The binder covered a patch of loops, rich in glycine and exposed backbone, on a PAAR domain-containing protein from Aquitalea. Nothing here was measured: structures and outcomes alike were computed.

Target sequence: MSRYAIRQHDSLTGGGEVLDVIPDGPVVEGIGLSFVGGKAKCFRCGQVGTIVADGPRGSVGGLNGYTVALNNDLVMCHCPVPPRLLHSSTAWQVD

Starting minibinder, 68 residues: QQQEVEEILEEMEKLLKKFKFKNKKGKKFARFVRRDIRRARRKGQSLRELQQHFQLYAQQMRQLAQQA

Here is the predicted structure of the unmutated complex.
């Protein structure tokens, strides 16, 4: 199943912003790719949460060891139901 | 299978030789790709994953060359 990569500044369900990018890594349409374990700000609870992988993905080793964050990955903040990441670009996807 | 993986890694190394950037942004990205090649040889990665990496890296190398 193909899924789209998450970039810095991408939003969360309920509002928010992806903060971290893969250091010195590739960009997609000028904006750096984010990764599982990186930080995202949730506007619903106000906390900076951690991106957690959810759902199927084809990548085993990731980009230089960083697992690319994908649309619908979770953000573990303080919300009772963790928000999900929303992609803004469809230029690159992971099988 | 393993031979195909090695062929992709060799193509990635050729990419690094083709694009010799003098600017900081290009040099940092080249280092990122070089580290990923070393990691892939050590830990092993699937053929499909490496093909996706190569596609992405080649695209970015070309974009960086256009900006330089």
């Amino acid at each position: 199943m193909s899924r789209y990569a998450i970039r810095q500044h991408d939003s969360l369900t309920g509002g928010g912003e992806v903060l971290d990018v893969i250091p010195d890594g590739p960009v997609v349409e000028g904006i750096g790719l984010s990764f599982v374990g990186g930080k995202a700000k949730c506007f619903r609870c106000g906390q900076v949460g951690t991106i957690v992988a959810d759902g199927p993905r084809g990548s085993v080793g990731g980009l230089n060891g960083y697992t690319v964050a994908l649309n619908n990955d979770l953000v573990m903040c303080h919300c009772p139901v963790p928000p999900r990441l929303l992609h803004s670009s469809t230029a690159w996807q992971v099988d | 299978q393993q031979q195909e993986v090695e062929e992709i890694l060799e193509e990635m190394e050729k990419l690094l030789k083709k694009f010799k950037f003098k600017n900081k942004k290009g040099k940092k990205f080249a280092r990122f790709v070089r580290r990923d090649i070393r990691r892939a040889r050590r830990k092993g990665q699937s053929l499909r994953e490496l093909q996706q990496h190569f596609q992405l890296y080649a695209q970015q190398m070309r974009q960086l060359a256009q900006q330089a």

The patch comprised three target stretches, I22–G30, S59–G65 and A91–D95, together with L33. The binder lay across it with its second and third helices. Each step tested a mutation against the template, the best design up to that point.

## Step 1: R35K

Binder R35, on helix 2, only grazed target N64. The calculation was indifferent to lysine, and the template stayed. K35 brushed N64 just as lightly, while binder Y57 picked up target P26. One long, positive side chain apparently served as well as another at this margin.

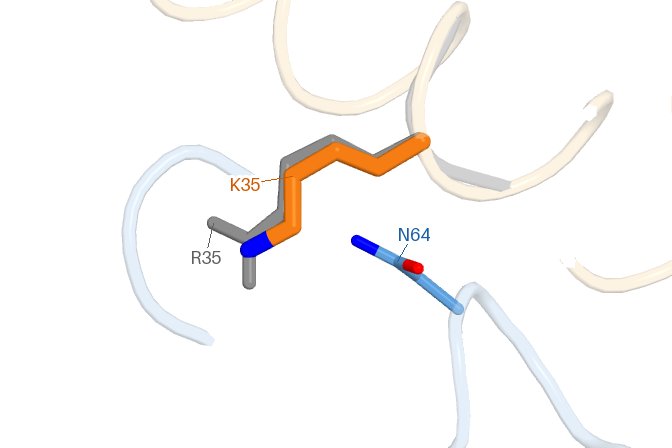
R35K beside target N64, with the old side chain gray, the new one orange and target residues blue. These views use one predicted model apiece and draw its polar contacts as dashes; some don't hold up in repeat predictions, and the text doesn't count them.

## Step 2: Q60R

On helix 3, binder Q60 rested against target P26 and hydrogen-bonded to the V27 backbone. Arginine was strongly disfavored by the calculation, and the binder had no reliable predicted placement. A longer, charged side chain may have been hard to accommodate so near the target's main chain.

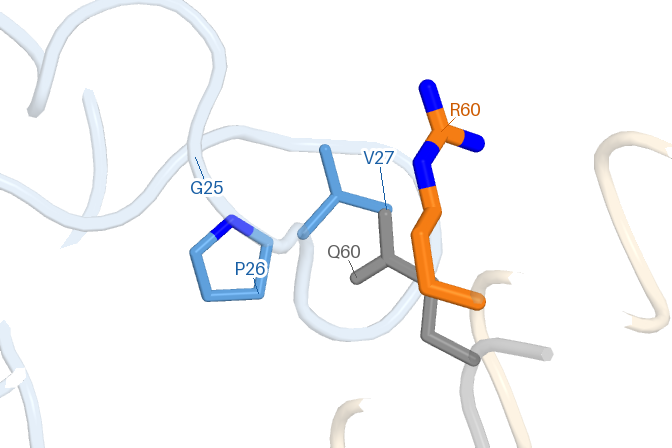
Q60R with target G25, P26 and V27.

## Step 3: F32L

Binder F32, on helix 2, lay between two loops, touching target I22, D24, G25, P26, L63 and N64. The calculation strongly disfavored leucine and produced no dependable complex. Though still hydrophobic, leucine probably lacked the broad face needed to span both loops.

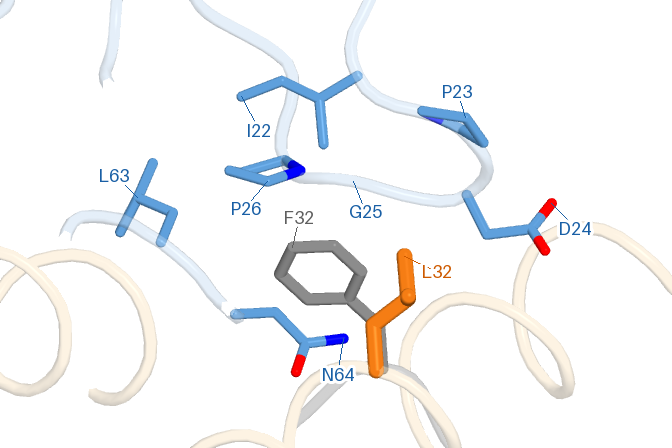
F32L, laid onto the template's pose, with target I22–P26, L63 and N64.

## Step 4: Q60D

Aspartate replaced the binder glutamine that contacted target P26 and the V27 backbone. It was heavily disfavored, leaving the binding mode uncertain. A carboxylate is costly to strip of water and cannot donate a hydrogen bond, either of which could have mattered here.

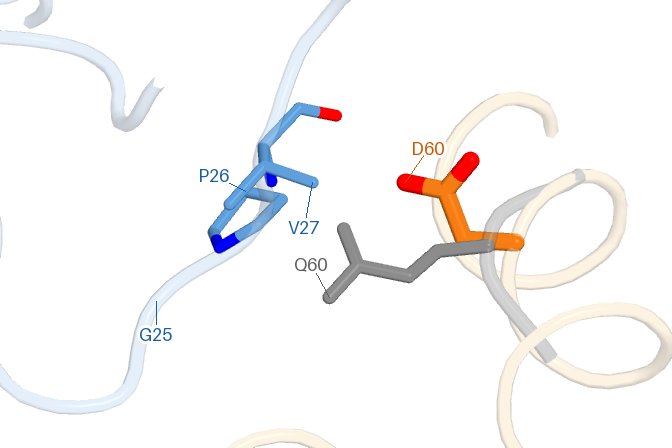
Q60D, superposed on the template's pose, near target G25, P26 and V27.

## Step 5: F32V

Valine took the place of the binder ring that bridged target P26 and L63 and their neighbors. The calculation disfavored it by a wide margin, and no trustworthy pose emerged. Valine is smaller than leucine and less suited to helices; together, the two results suggested that hydrophobicity alone was insufficient.

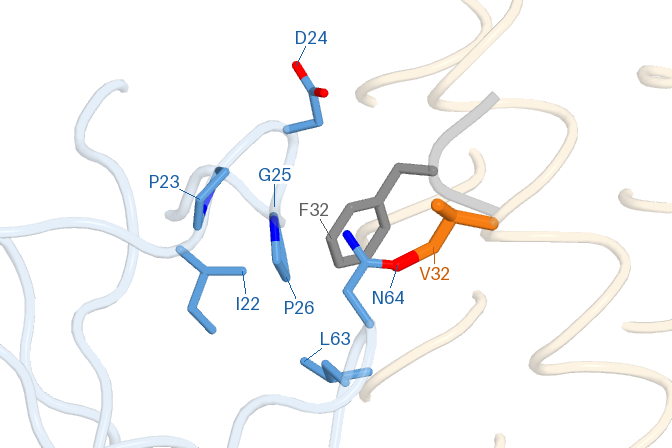
F32V amid target I22–P26, L63 and N64.

## Step 6: Q52K

Binder Q52, on helix 3, skimmed target W92, Q93, V94 and D95. Lysine was disfavored. It settled against W92 and hydrogen-bonded to the Q93 backbone, but binder R39 and Q45 lost their bonds to the backbones of target G61 and G62. The local gain may have come at the price of a poorer fit elsewhere.

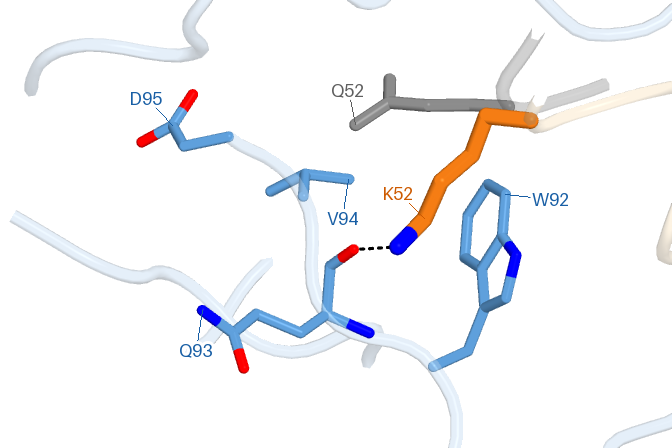
Q52K alongside target W92–D95.

## Step 7: R39T

From helix 2, binder R39 hydrogen-bonded to the target G61 backbone and leaned on N64 and G65. Threonine was sharply disfavored by the calculation. It kept only a faint contact with N64, presumably because a short, branched side chain could not reach along the loop.

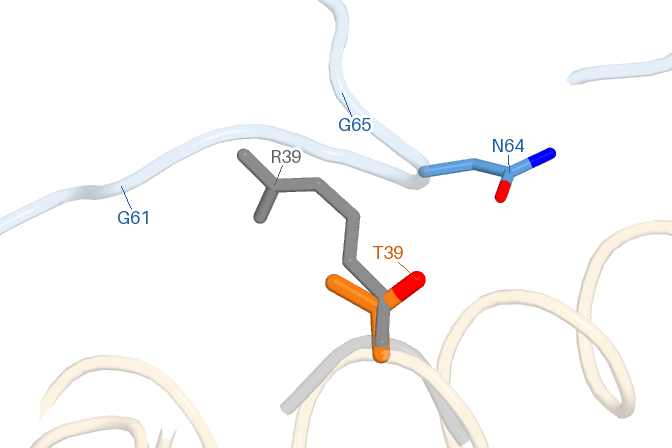
R39T with target G61, N64 and G65.

## Step 8: R35W

Tryptophan was placed where binder R35 had lightly touched target N64. The calculation strongly disfavored it and could not place the binder with confidence. That light contact did not explain so large an effect, though a rigid, bulky ring may have crowded a spot that flexible lysine fitted.

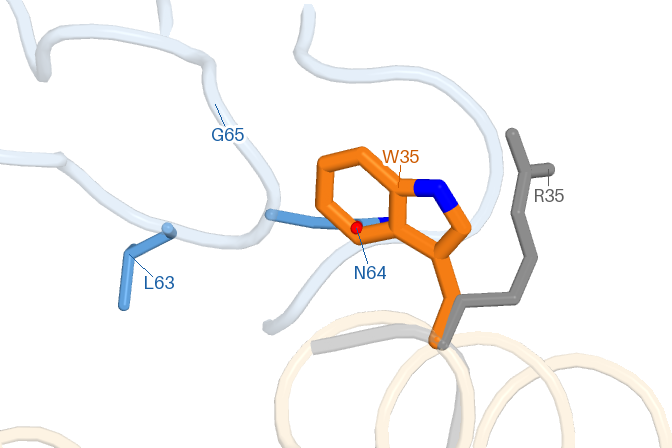
R35W, overlaid on the template's pose, beside target L63, N64 and G65.

## Step 9: H53D

Binder H53, on helix 3, hydrogen-bonded to the target G62 backbone and sat against L63. Aspartate was disfavored, and it made only glancing contact with G61, G62 and L63. Binder R39 shifted its backbone bond from G61 to G62, while binder Q45 and E49 lost theirs to G62 and G61, respectively. Negative charge probably suited this stretch of carbonyls and leucine poorly.

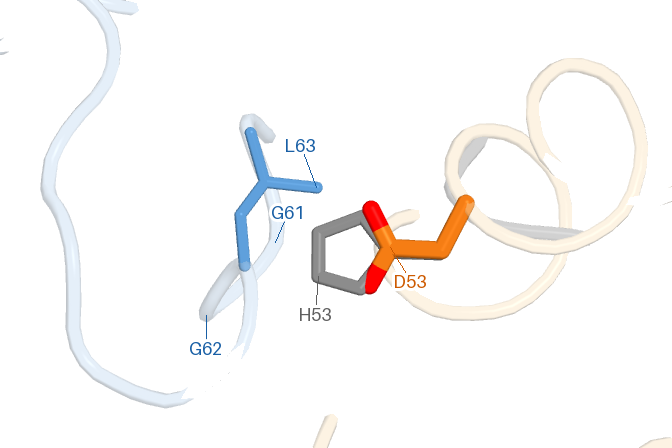
H53D facing target G61, G62 and L63.

## Step 10: A30S

Binder A30, on helix 2, had no persistent contact with the target. Serine was favored by the calculation, and A30S entered the template. S30 made no lasting contact either, and binder R39 lost its bond to the target G61 backbone. The contacts did not explain the gain; an indirect effect on the binder's fold was one possibility.

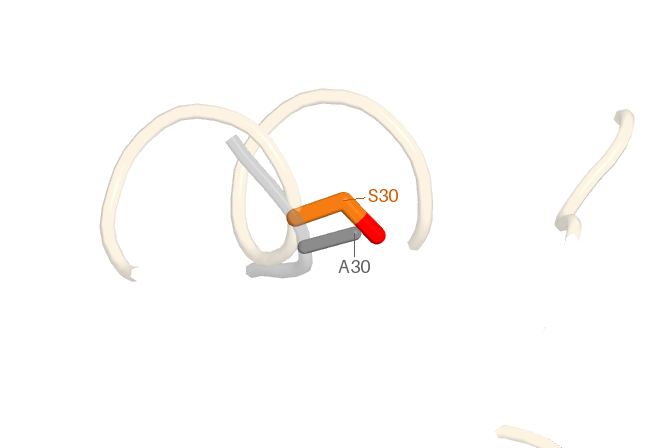
A30S, with no target residue near enough to be drawn.

## Step 11: R39N

In the new template, binder R39 still lay against target N64 and G65. The calculation disfavored asparagine. N39 formed a hydrogen bond with N64 but no longer covered G65. As with threonine, the loss of arginine's reach, or perhaps its charge, was the likely cost.

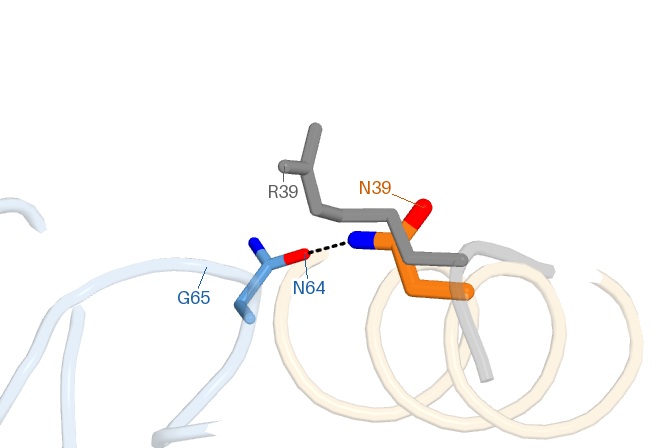
R39N next to target N64 and G65.

## Step 12: Q60V

Binder Q60, still touching target P26 and bonded to the V27 backbone, became valine. This was strongly disfavored, with no convincing arrangement of the two chains. Valine's side chain cannot hydrogen-bond, so it may have left the target backbone without a partner.

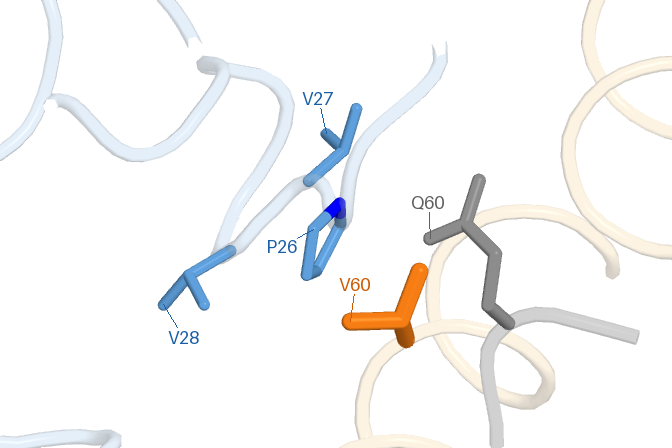
Q60V with target P26, V27 and V28.

## Step 13: R48M

Binder R48, on helix 3, rested against target D95, its salt-bridge partner in the starting design. Methionine was disfavored by the calculation and held no stable target contact. Binder Q45 also left target G61, and binder E49 lost its hydrogen bond to target S59. Removing a positive charge near D95 plausibly loosened this end of the interface.

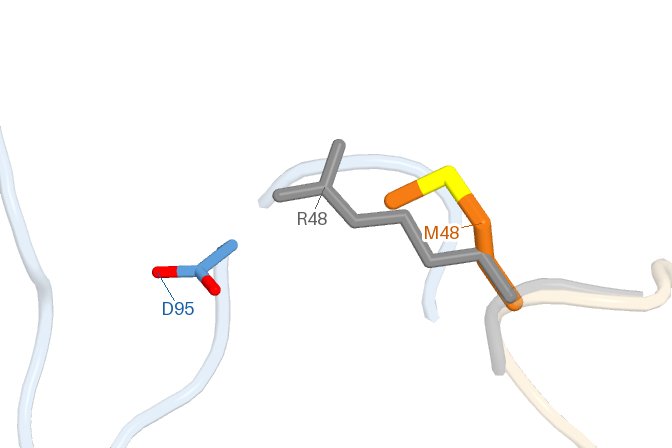
R48M near target D95.

## Step 14: H53D

This mutation was repeated on the A30S template, where binder H53 lay against target G62 and L63. This time the calculation disfavored it strongly. D53 touched G61 and bonded to the G62 backbone but left L63. Binder R48 gained target S59, while binder Q45 lost G61 and G62, and E49 lost its bond to S59. A backbone hydrogen bond apparently could not offset the charge and lost packing.

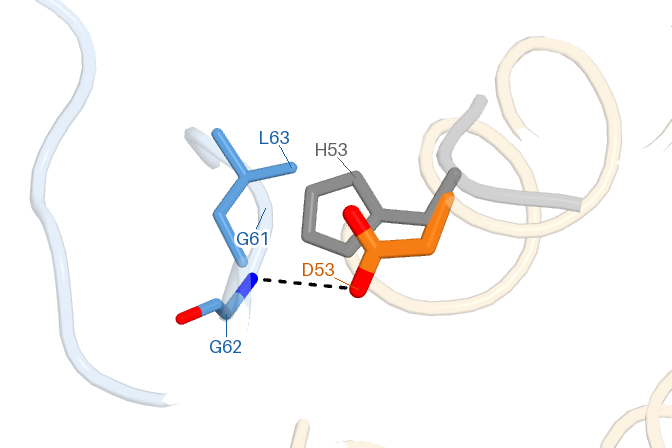
H53D in the A30S background, with target G61, G62 and L63.

## Step 15: Q60S

Serine replaced binder Q60 at its site against target P26 and the V27 backbone. The calculation favored it, and Q60S joined A30S in the template. S60 kept both interactions. Elsewhere, the binder's F32 backbone bonded to target N64, R48 met S59 and L56 reached L33, although Q45 lost G61 and G62, and E49 its bond to S59. A small, neutral hydroxyl may have preserved the hydrogen bond while letting the helix settle better.

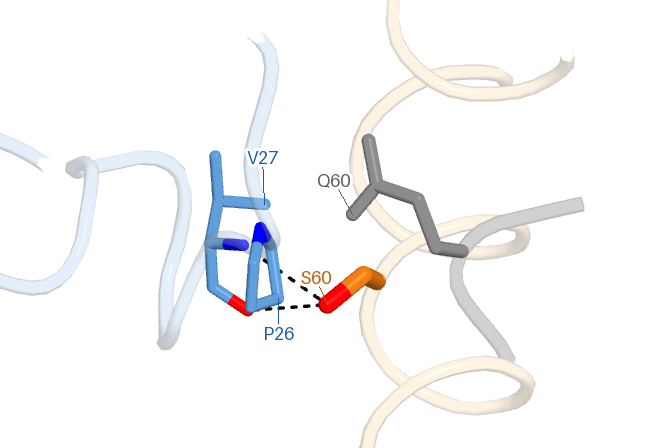
Q60S against target P26 and V27.

## Step 16: H53N

Binder H53 now sat against target G61 and L63. Asparagine was neither favored nor disfavored, so histidine remained. N53 retained L63 and hydrogen-bonded to the G62 backbone. Binder Q45 regained its G62 bond and Q52 met target W92, while R48 left S59. Since asparagine is about the size of aspartate, charge became the likelier explanation for the H53D results.

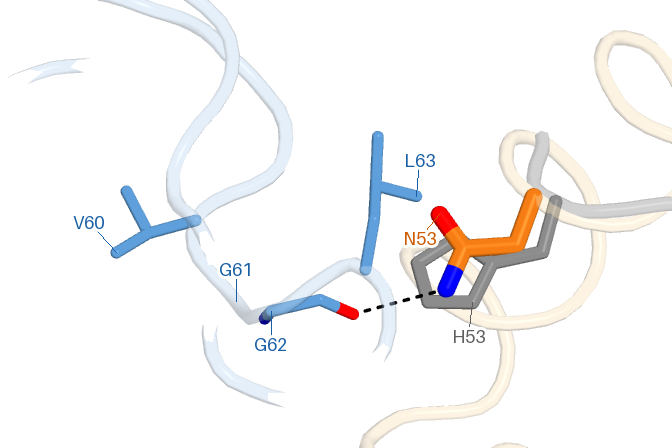
H53N beside target V60–L63.

## Step 17: S60A

Binder S60 touched target P26 and hydrogen-bonded to the V27 backbone; alanine removed only its hydroxyl. The calculation heavily disfavored the mutation, and the predicted pose became unreliable. Small size was therefore not enough, which pointed to the hydrogen bond as the important feature.

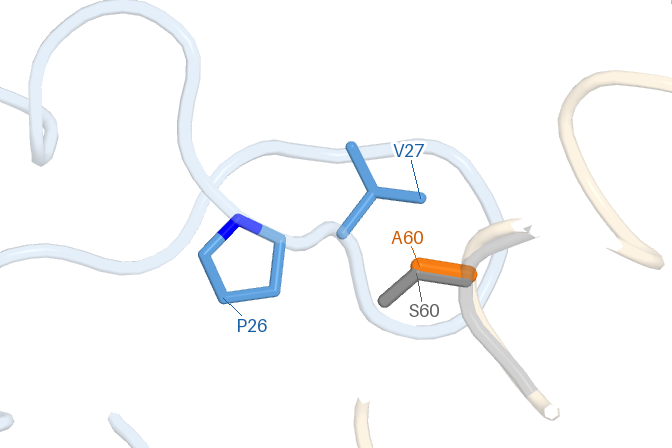
S60A, placed on the template's pose, with target P26 and V27.

## Step 18: K28R

Binder K28, on helix 2, lay against target D24. Arginine made no appreciable difference to the calculation, and lysine was kept. R28 contacted D24 too, suggesting that either positive side chain suited this acidic neighbor.

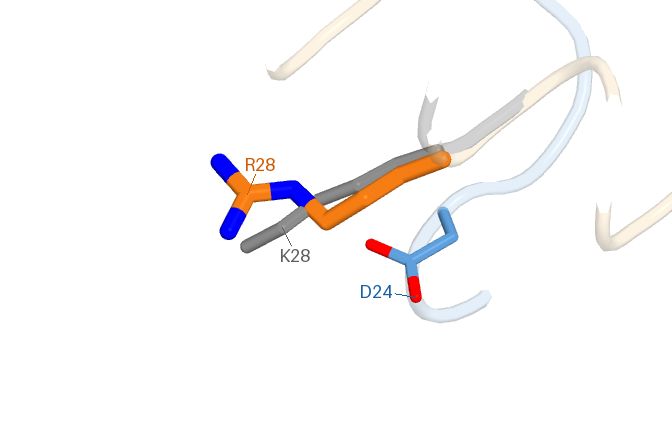
K28R next to target D24.

## The resulting design

The best design overall carried A30S+Q60S. It was strongly favored over the starting binder, and its interface was predicted with confidence.

Final sequence: QQQEVEEILEEMEKLLKKFKFKNKKGKKFSRFVRRDIRRARRKGQSLRELQQHFQLYAQSMRQLAQQA

In this model, helix 3 also engaged target A91 through binder Q59, and the V27–G30 stretch through binder Q63, L64 and Q67. None of these binder positions was tested.

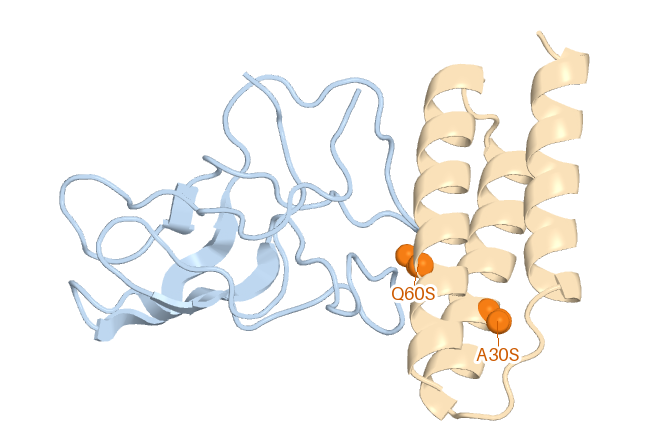
The final complex, with the target pale blue, the binder pale orange and the side chains that differ from the start as orange spheres.

## What the target wanted

The predictions favored broad packing over target P26 and L63, combined with neutral hydrogen bonds to exposed loop backbone. Two binder positions stood out. Position 32 needed phenylalanine's wide ring across both loops, and smaller aliphatic side chains could not replace it. Position 60 needed an uncharged polar partner for the V27 backbone, serine in preference to glutamine; the charged and nonpolar replacements tried all cost the binder its predicted pose.

Along the target's S59–G65 loop, the calculation preferred histidine or asparagine at binder position 53 and the long arginine at 39. It also preferred arginine to methionine at 48 and glutamine to lysine at 52. Lysine and arginine were interchangeable at 28 and 35, and serine was favored at 30 for reasons the contacts left open.

The changes to avoid were negative charge at 53, shorter side chains at 39 and tryptophan at 35. A new hydrogen bond alone was a poor guide to predicted binding, since Q52K and R39N each made one and were still disfavored.